Researcher: How does a binder grip a site made largely of alanine, proline, glycine and exposed backbone, with few charges to pair with? That is the problem copper resistance protein C poses for this nanobody.

Target: MAILALAVSINASAHAILTDSTPKPNGSVPAGHLALMLKYNSKIDQARSRLILIAPDKSETPLAITANTGKPNELDSAADLKPGAYTIRWQALALDGHITRGDLPFTVTAAP

Starting nanobody: EVQLVESGGGLVQAGGSLRLSCVASGITIGSRVMAWYRQPPGNERDWVATIRGSSTRYADSVKGRFTVSRDNAKNTLYLQMNSLEPEDTATYYCWDQKDNIWGQGTLVTVSS

Predicted starting complex, target first:
Amino acid sequence: MAILALAVSINASAHAILTDSTPKPNGSVPAGHLALMLKYNSKIDQARSRLILIAPDKSETPLAITANTGKPNELDSAADLKPGAYTIRWQALALDGHITRGDLPFTVTAAP
Amino acid sequence: EVQLVESGGGLVQAGGSLRLSCVASGITIGSRVMAWYRQPPGNERDWVATIRGSSTRYADSVKGRFTVSRDNAKNTLYLQMNSLEPEDTATYYCWDQKDNIWGQGTLVTVSS
Repeated sequence: MAILALAVSINASAHAILTDSTPKPNGSVPAGHLALMLKYNSKIDQARSRLILIAPDKSETPLAITANTGKPNELDSAADLKPGAYTIRWQALALDGHITRGDLPFTVTAAP
Repeated sequence: EVQLVESGGGLVQAGGSLRLSCVASGITIGSRVMAWYRQPPGNERDWVATIRGSSTRYADSVKGRFTVSRDNAKNTLYLQMNSLEPEDTATYYCWDQKDNIWGQGTLVTVSS
């Protein structure tokens, strides 16, 4: 029981967990062309994962994911953004077939 | 301590060319998303160009005229500006996306 519970608590290998991102969750970035990065604790199927940008007006735009075989635990993208509140809704497909989903909220501000 | 120092600005006639440099210290720029922004007199700071790995992107107003590049051995970011127009007059800033570090800027004035 307790040993299985500990194994489940480190069961990150079965589910991709977002461990780092640019922008940071609830972070701020200047308006313009923004490189986007979502890093996971496990390798990701970059071609079959999805990123949706939710704009301040609630419109949804699929973001293109750029293949990066040198960083297989990472989803790389970019967007041209004006000031406002945004969310990236992400869906990561781990190489073992598990799908994990989440939201990455952030704010775009006028450049200083 | 991270610093970005721009140089190469000056007065140039319309149609002319100029190359800006941004020397970085405290970081290694080759693995970073780096960008150029510009601030015309009395206006907002606007995005100009971004480099990520070997990939480059440009604002529509400068496509075909400006080229961003870097020399990793010199830890230096460049902006080659050709076919300059009076509306290119601005203070030009380099930006390190990861740490949100800006340089102090270099002034470019394009005379008609």

Modeller: The nanobody combines packing with backbone hydrogen bonds. Numbered sequentially rather than by antibody convention, its Trp95 and Trp102 rest on target Pro30, while its Tyr37 and Gln97 bond to the backbone of target Ala31 and Ala35, respectively. Every structure here is computed, and every effect comes from comparing predicted interfaces, not from measurement.

Researcher: Do isoleucine in place of the nanobody's Thr28 and histidine in place of its Arg57 improve, impair or maintain binding?

Modeller: They are predicted to improve it, and this variant becomes the parent sequence for further mutations. His57 in CDR2 still lies against target His33 but lacks arginine's salt bridge to target Asp80. Position 28 in CDR1 makes no lasting contact either way, so the contacts leave the gain unexplained.

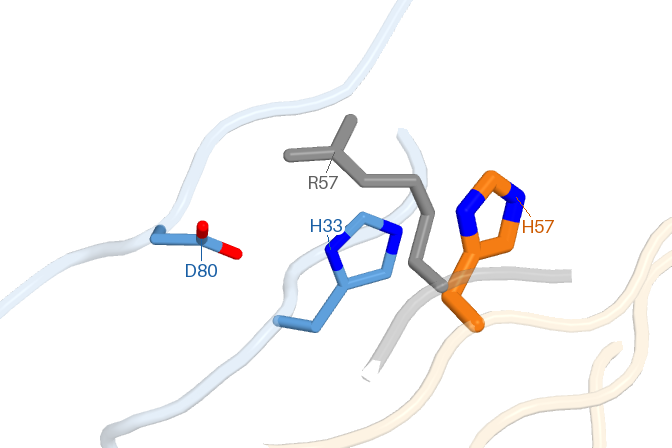
Histidine (orange) in place of Arg57 (gray), with target His33 and Asp80 (blue). These views use one predicted model apiece and draw its polar contacts as dashes; the text goes by what most predictions agree on, which may be fewer bonds.

Researcher: Briefly, serine in place of Val33 with aspartate in place of Thr50?

Modeller: Predicted binding suffers badly. In the parent, Val33 in CDR1 touches target Ala35 and Thr50 in CDR2 touches target His33; the variant has no reliable placement. Lost nonpolar surface or a partly buried charge could be responsible.

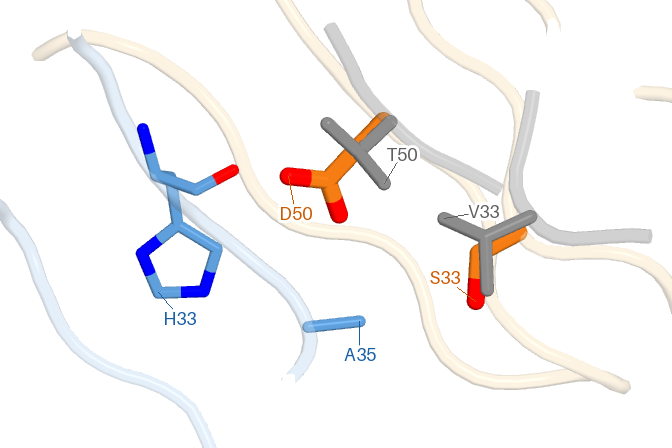
Serine in place of Val33 and aspartate in place of Thr50, with target His33 and Ala35.

Researcher: Should threonine in place of His57 and valine in place of Gln97 go into affinity maturation?

Modeller: No; they severely undermine modelled binding, leaving the complex uncertain. His57 meets target His33, while Gln97 in CDR3 touches target Thr22 and Ala35. Valine cannot supply glutamine's hydrogen bond, though either mutation may contribute.

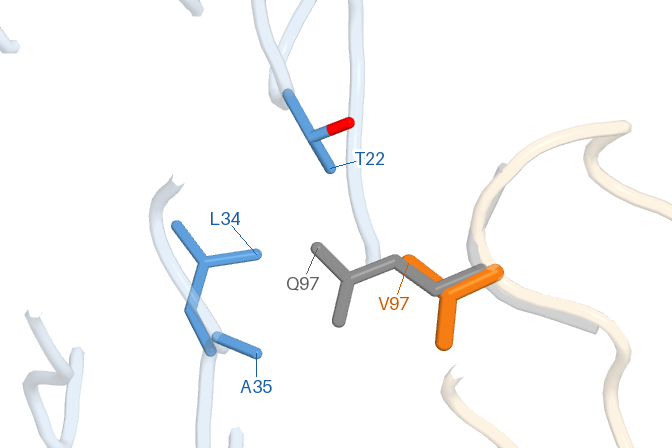
Valine in place of Gln97, overlaid on the parent's pose, with target Thr22, Leu34 and Ala35.

Researcher: What is methionine in place of Gln97 likely to do?

Modeller: It is expected to diminish binding. Methionine keeps contact with target Thr22 and Ala35 and adds target Leu34, but loses the backbone hydrogen bond. Extra packing apparently cannot repay that loss.

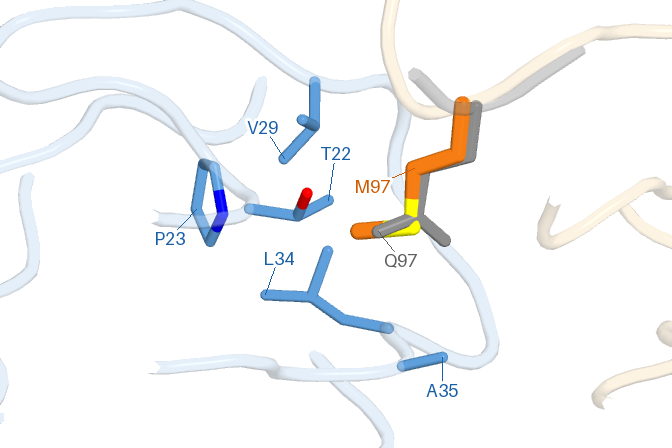
Methionine in place of Gln97, with target Thr22, Leu34 and Ala35.

Researcher: Estimate the effect of glutamine in place of His57 with leucine in place of Gln97.

Modeller: They greatly impair predicted binding, and no dependable arrangement emerges. Leucine is roughly glutamine's size but lacks an amide to offer target Ala35. Disturbing His57's contact with target His33 may also matter.

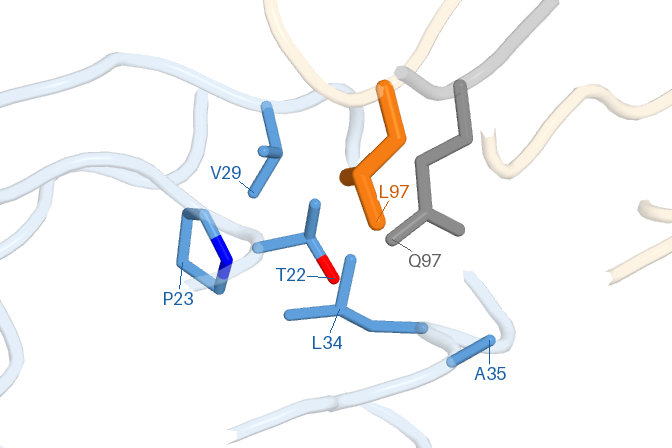
Leucine in place of Gln97, with target Thr22, Leu34 and Ala35.

Researcher: And tyrosine in place of Arg52 with lysine in place of Gln97?

Modeller: Computed binding falls sharply, with no clear docking. Arg52 in CDR2 touches target Ala35, pairs with target Asp76 and bonds to the backbone of target Ser77. Tyrosine removes that charge, while lysine's charged tip may substitute poorly for Gln97's neutral amide.

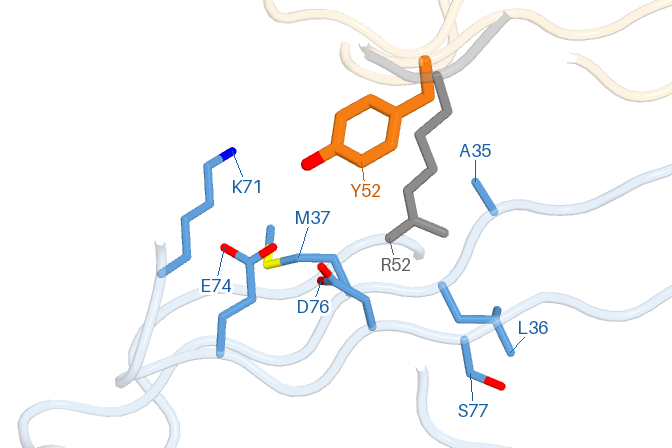
Tyrosine in place of Arg52, overlaid on the parent's pose, with target Ala35, Asp76 and Ser77.

Researcher: Is tryptophan in place of Gln97 worth including?

Modeller: No; this mutation alone drastically undermines predicted binding and leaves the interface unresolved. The rigid ring probably cannot fit beside target Thr22 and Ala35 while reproducing glutamine's hydrogen bond.

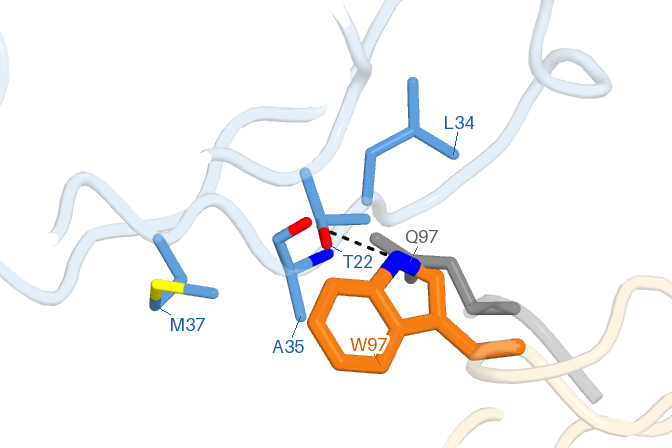
Tryptophan in place of Gln97, with target Thr22, Leu34 and Ala35.

Researcher: What might isoleucine in place of Val33 and valine in place of Thr50 do?

Modeller: They diminish modelled binding. Ile33 still meets target Ala35, but Val50 only grazes target His33. Valine resembles threonine without its hydroxyl, hinting that this group matters, although isoleucine's bulk could share the blame.

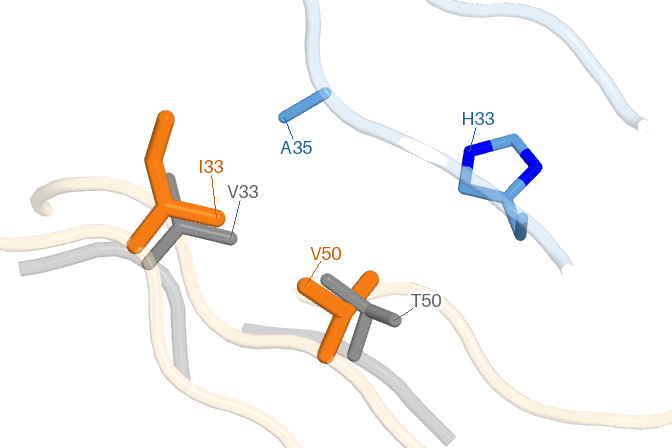
Isoleucine in place of Val33 and valine in place of Thr50, with target His33 and Ala35.

Researcher: Do leucine in place of Arg52 and isoleucine in place of Gln97 help, hurt or change nothing?

Modeller: They are predicted to hurt greatly, yielding no trustworthy complex. Neither hydrocarbon side chain can reproduce the parent's polar links to target Asp76, Ser77 and Ala35. The earlier single mutations make losing Gln97 the stronger suspect.

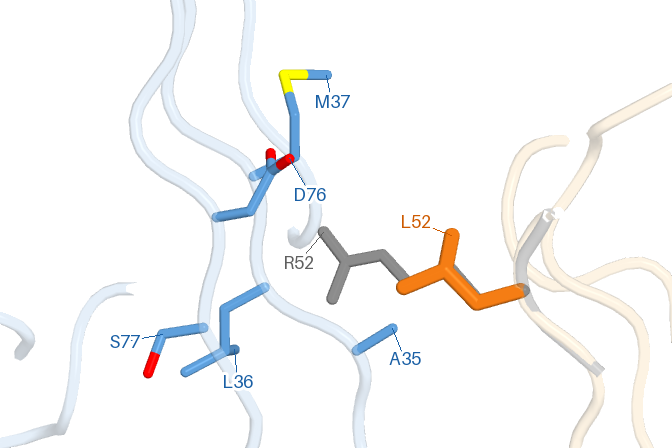
Leucine in place of Arg52, overlaid on the parent's pose, with target Ala35, Asp76 and Ser77.

Researcher: In short, serine in place of Thr50 with phenylalanine in place of Gln97?

Modeller: Much weaker predicted binding, and no settled orientation. Serine trims the side chain facing target His33, while phenylalanine presents a bulky ring where the backbone of target Ala35 had a hydrogen-bond partner.

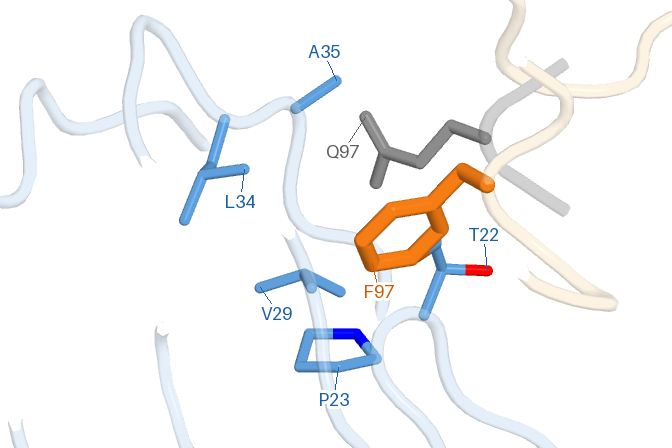
Phenylalanine in place of Gln97, with target Thr22, Leu34 and Ala35.

Researcher: Should serine in place of Thr50 and glutamine in place of Arg52 go forward?

Modeller: They are optional; computed binding is about the same, so the parent sequence stays. Ser50 only brushes target His33, and Gln52 only brushes target Ala35. Arginine's bonds to target Asp76 and Ser77 vanish, suggesting they are dispensable, though the two mutations might offset each other.

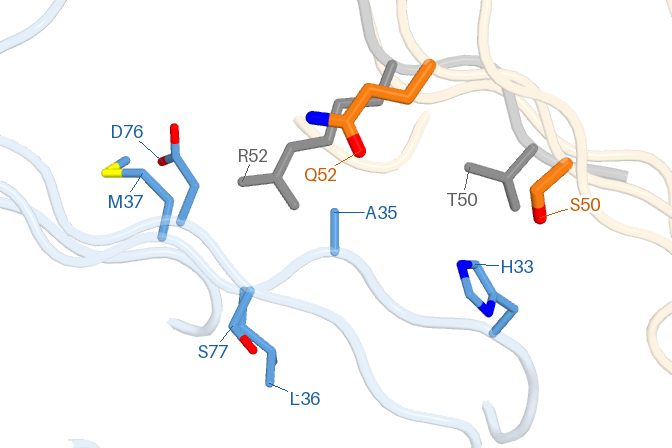
Glutamine in place of Arg52 and serine in place of Thr50, with target His33, Ala35, Asp76 and Ser77.

Researcher: What is expected from glycine in place of Val33 with valine in place of Thr50?

Modeller: Diminished binding is predicted. Val50 stays against target His33, but Gly33, lacking a side chain, loses target Ala35. Elsewhere, Tyr37 loses target Pro30, Trp102 loses target Ala111, and Arg52 loses its bond to target Ser77, suggesting the whole nanobody shifts.

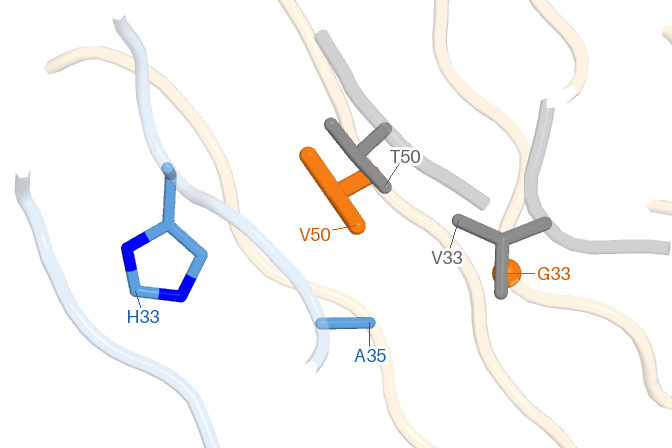
Valine in place of Thr50 and glycine in place of Val33, with target His33 and Ala35.

Researcher: Your estimate for alanine in place of Thr50 with phenylalanine in place of Trp95?

Modeller: They impair modelled binding. Ala50 loses target His33, while Phe95 in CDR3 keeps target Pro30. The nanobody's Asn100 gains a bond to the backbone of target Ser28, but Trp102 leaves target Ala111. The smaller side chains probably fill the interface less well.

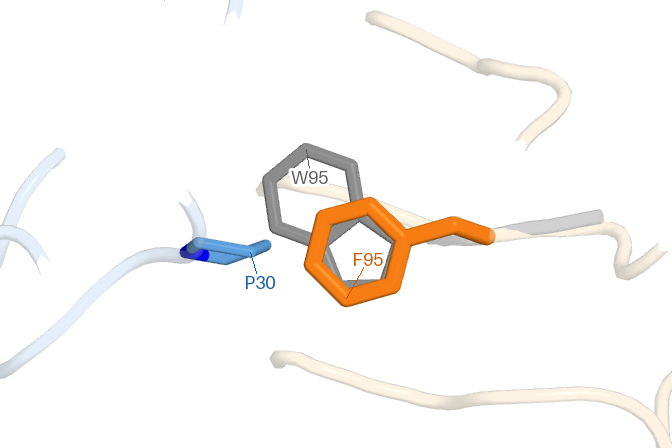
Phenylalanine in place of Trp95, with target Pro30.

Researcher: Briefly, asparagine in place of Arg52?

Modeller: It improves predicted binding and enters the parent sequence. Asn52 merely skims target Ala35 and gives up the bonds to target Asp76 and Ser77, so contacts do not explain the gain. Perhaps immobilizing and partly desolvating a long, charged side chain costs more than those bonds return.

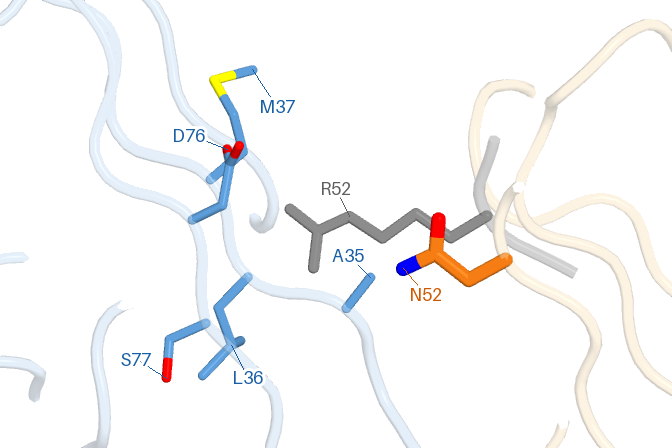
Asparagine in place of Arg52, with target Ala35, Asp76 and Ser77.

Researcher: Do threonine in place of Ser31 and isoleucine in place of Asn52 belong in affinity maturation?

Modeller: Yes; they boost computed binding, and both are kept. Ile52 rests against target Ala35, a nonpolar match for its methyl group, while position 31 in CDR1 still makes no lasting contact. Thr50 gains a hydrogen bond to the backbone of target His33, His57 also bonds to that residue, and Gln97 reaches target Leu34. The interface seems better seated, though neither mutation can take sole credit.

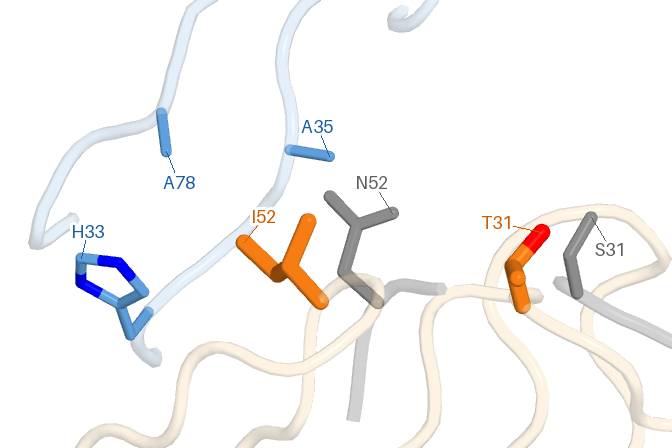
Isoleucine in place of Asn52 and threonine in place of Ser31, with target His33, Ala35 and Ala78.

Researcher: What is asparagine in place of Trp95 likely to do?

Modeller: It is expected to diminish binding greatly. Tryptophan covers target Pro30 and Leu34, whereas asparagine scarcely reaches the proline. A new salt bridge from the nanobody's Lys98 to target Asp20 apparently cannot replace that broad nonpolar contact.

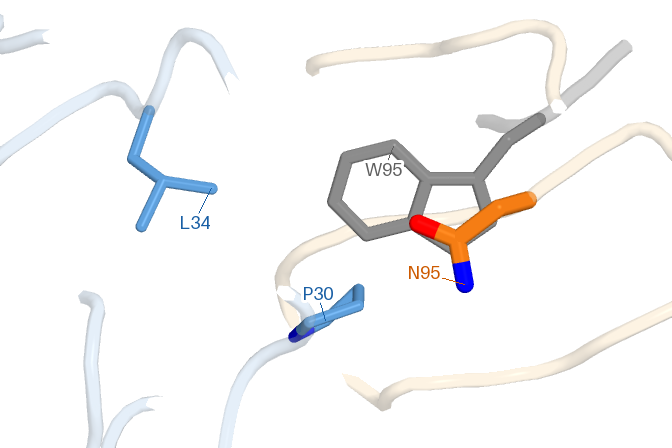
Asparagine in place of Trp95, with target Pro30 and Leu34.

Researcher: Would arginine in place of His57 with phenylalanine in place of Gln97 improve, impair or maintain binding?

Modeller: Severe impairment is predicted, without a credible binding geometry. The parent hydrogen-bonds to target His33 through His57 and to target Ala35 through Gln97. Removing glutamine's amide is again the likelier cause.

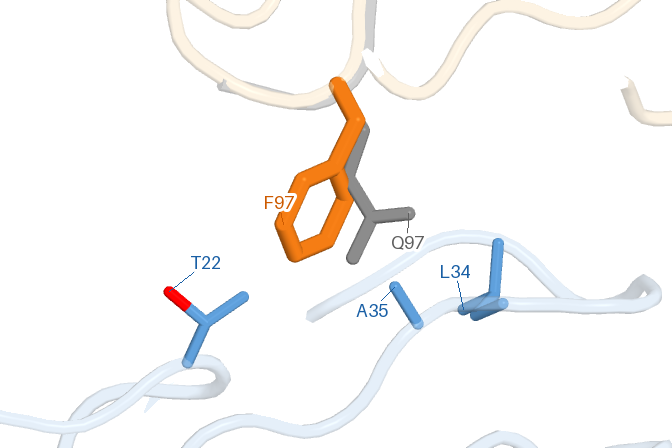
Phenylalanine in place of Gln97, overlaid on the parent's pose, with target Thr22, Leu34 and Ala35.

Researcher: And threonine in place of Val33 with arginine in place of His57?

Modeller: Modelled binding improves, and both join the parent sequence. Thr33, shaped like valine, preserves contact with target Ala35. Arg57 stays against target His33, trading histidine's hydrogen bond for packing and a salt bridge with target Asp80. That pairing may help, but an earlier variant improves while losing it, and neither comparison isolates position 57.

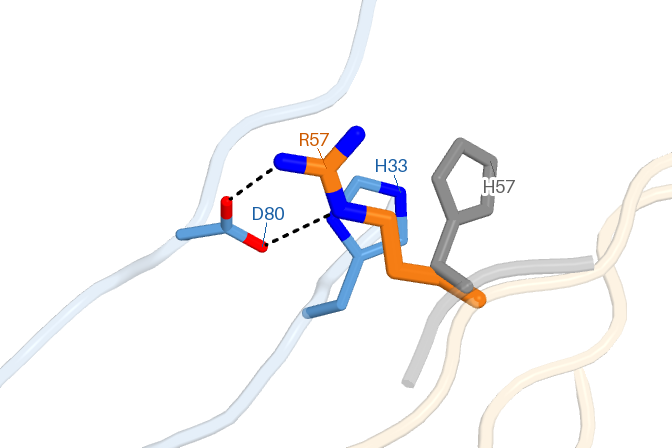
Arginine in place of His57, with target His33 and Asp80.

Researcher: Which design comes out best overall?

Modeller: That variant, which has a confidently modelled interface and far better predicted binding than the start. It carries Ile28, Thr31, Thr33 and Ile52, with the original Arg57 restored.

Final nanobody: EVQLVESGGGLVQAGGSLRLSCVASGIIIGTRTMAWYRQPPGNERDWVATIIGSSTRYADSVKGRFTVSRDNAKNTLYLQMNSLEPEDTATYYCWDQKDNIWGQGTLVTVSS

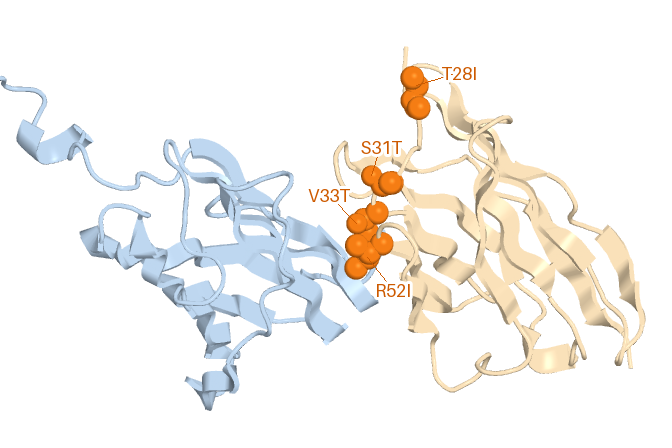
The final complex, with the target pale blue, the nanobody pale orange and side chains that differ from the start as orange spheres.

Researcher: What does this target want from a binder?

Modeller: The predictions favor neutral hydrogen-bond partners for its backbone, surrounded by close packing. On the nanobody, that means Gln97 facing target Ala35, probably Thr50 facing target His33, and Trp95's large ring over target Pro30 and Leu34. Framework Tyr37, Arg45, Trp47 and Trp102 add contacts whose importance is untested.

They also favor compact valine or threonine at nanobody position 33 and uncharged isoleucine at 52, both against target Ala35, while 57 accommodates arginine or histidine. They disfavor replacing Gln97, shrinking Trp95, or changing 33 and 50 together, and they suggest that a salt bridge alone is no reason to choose a side chain.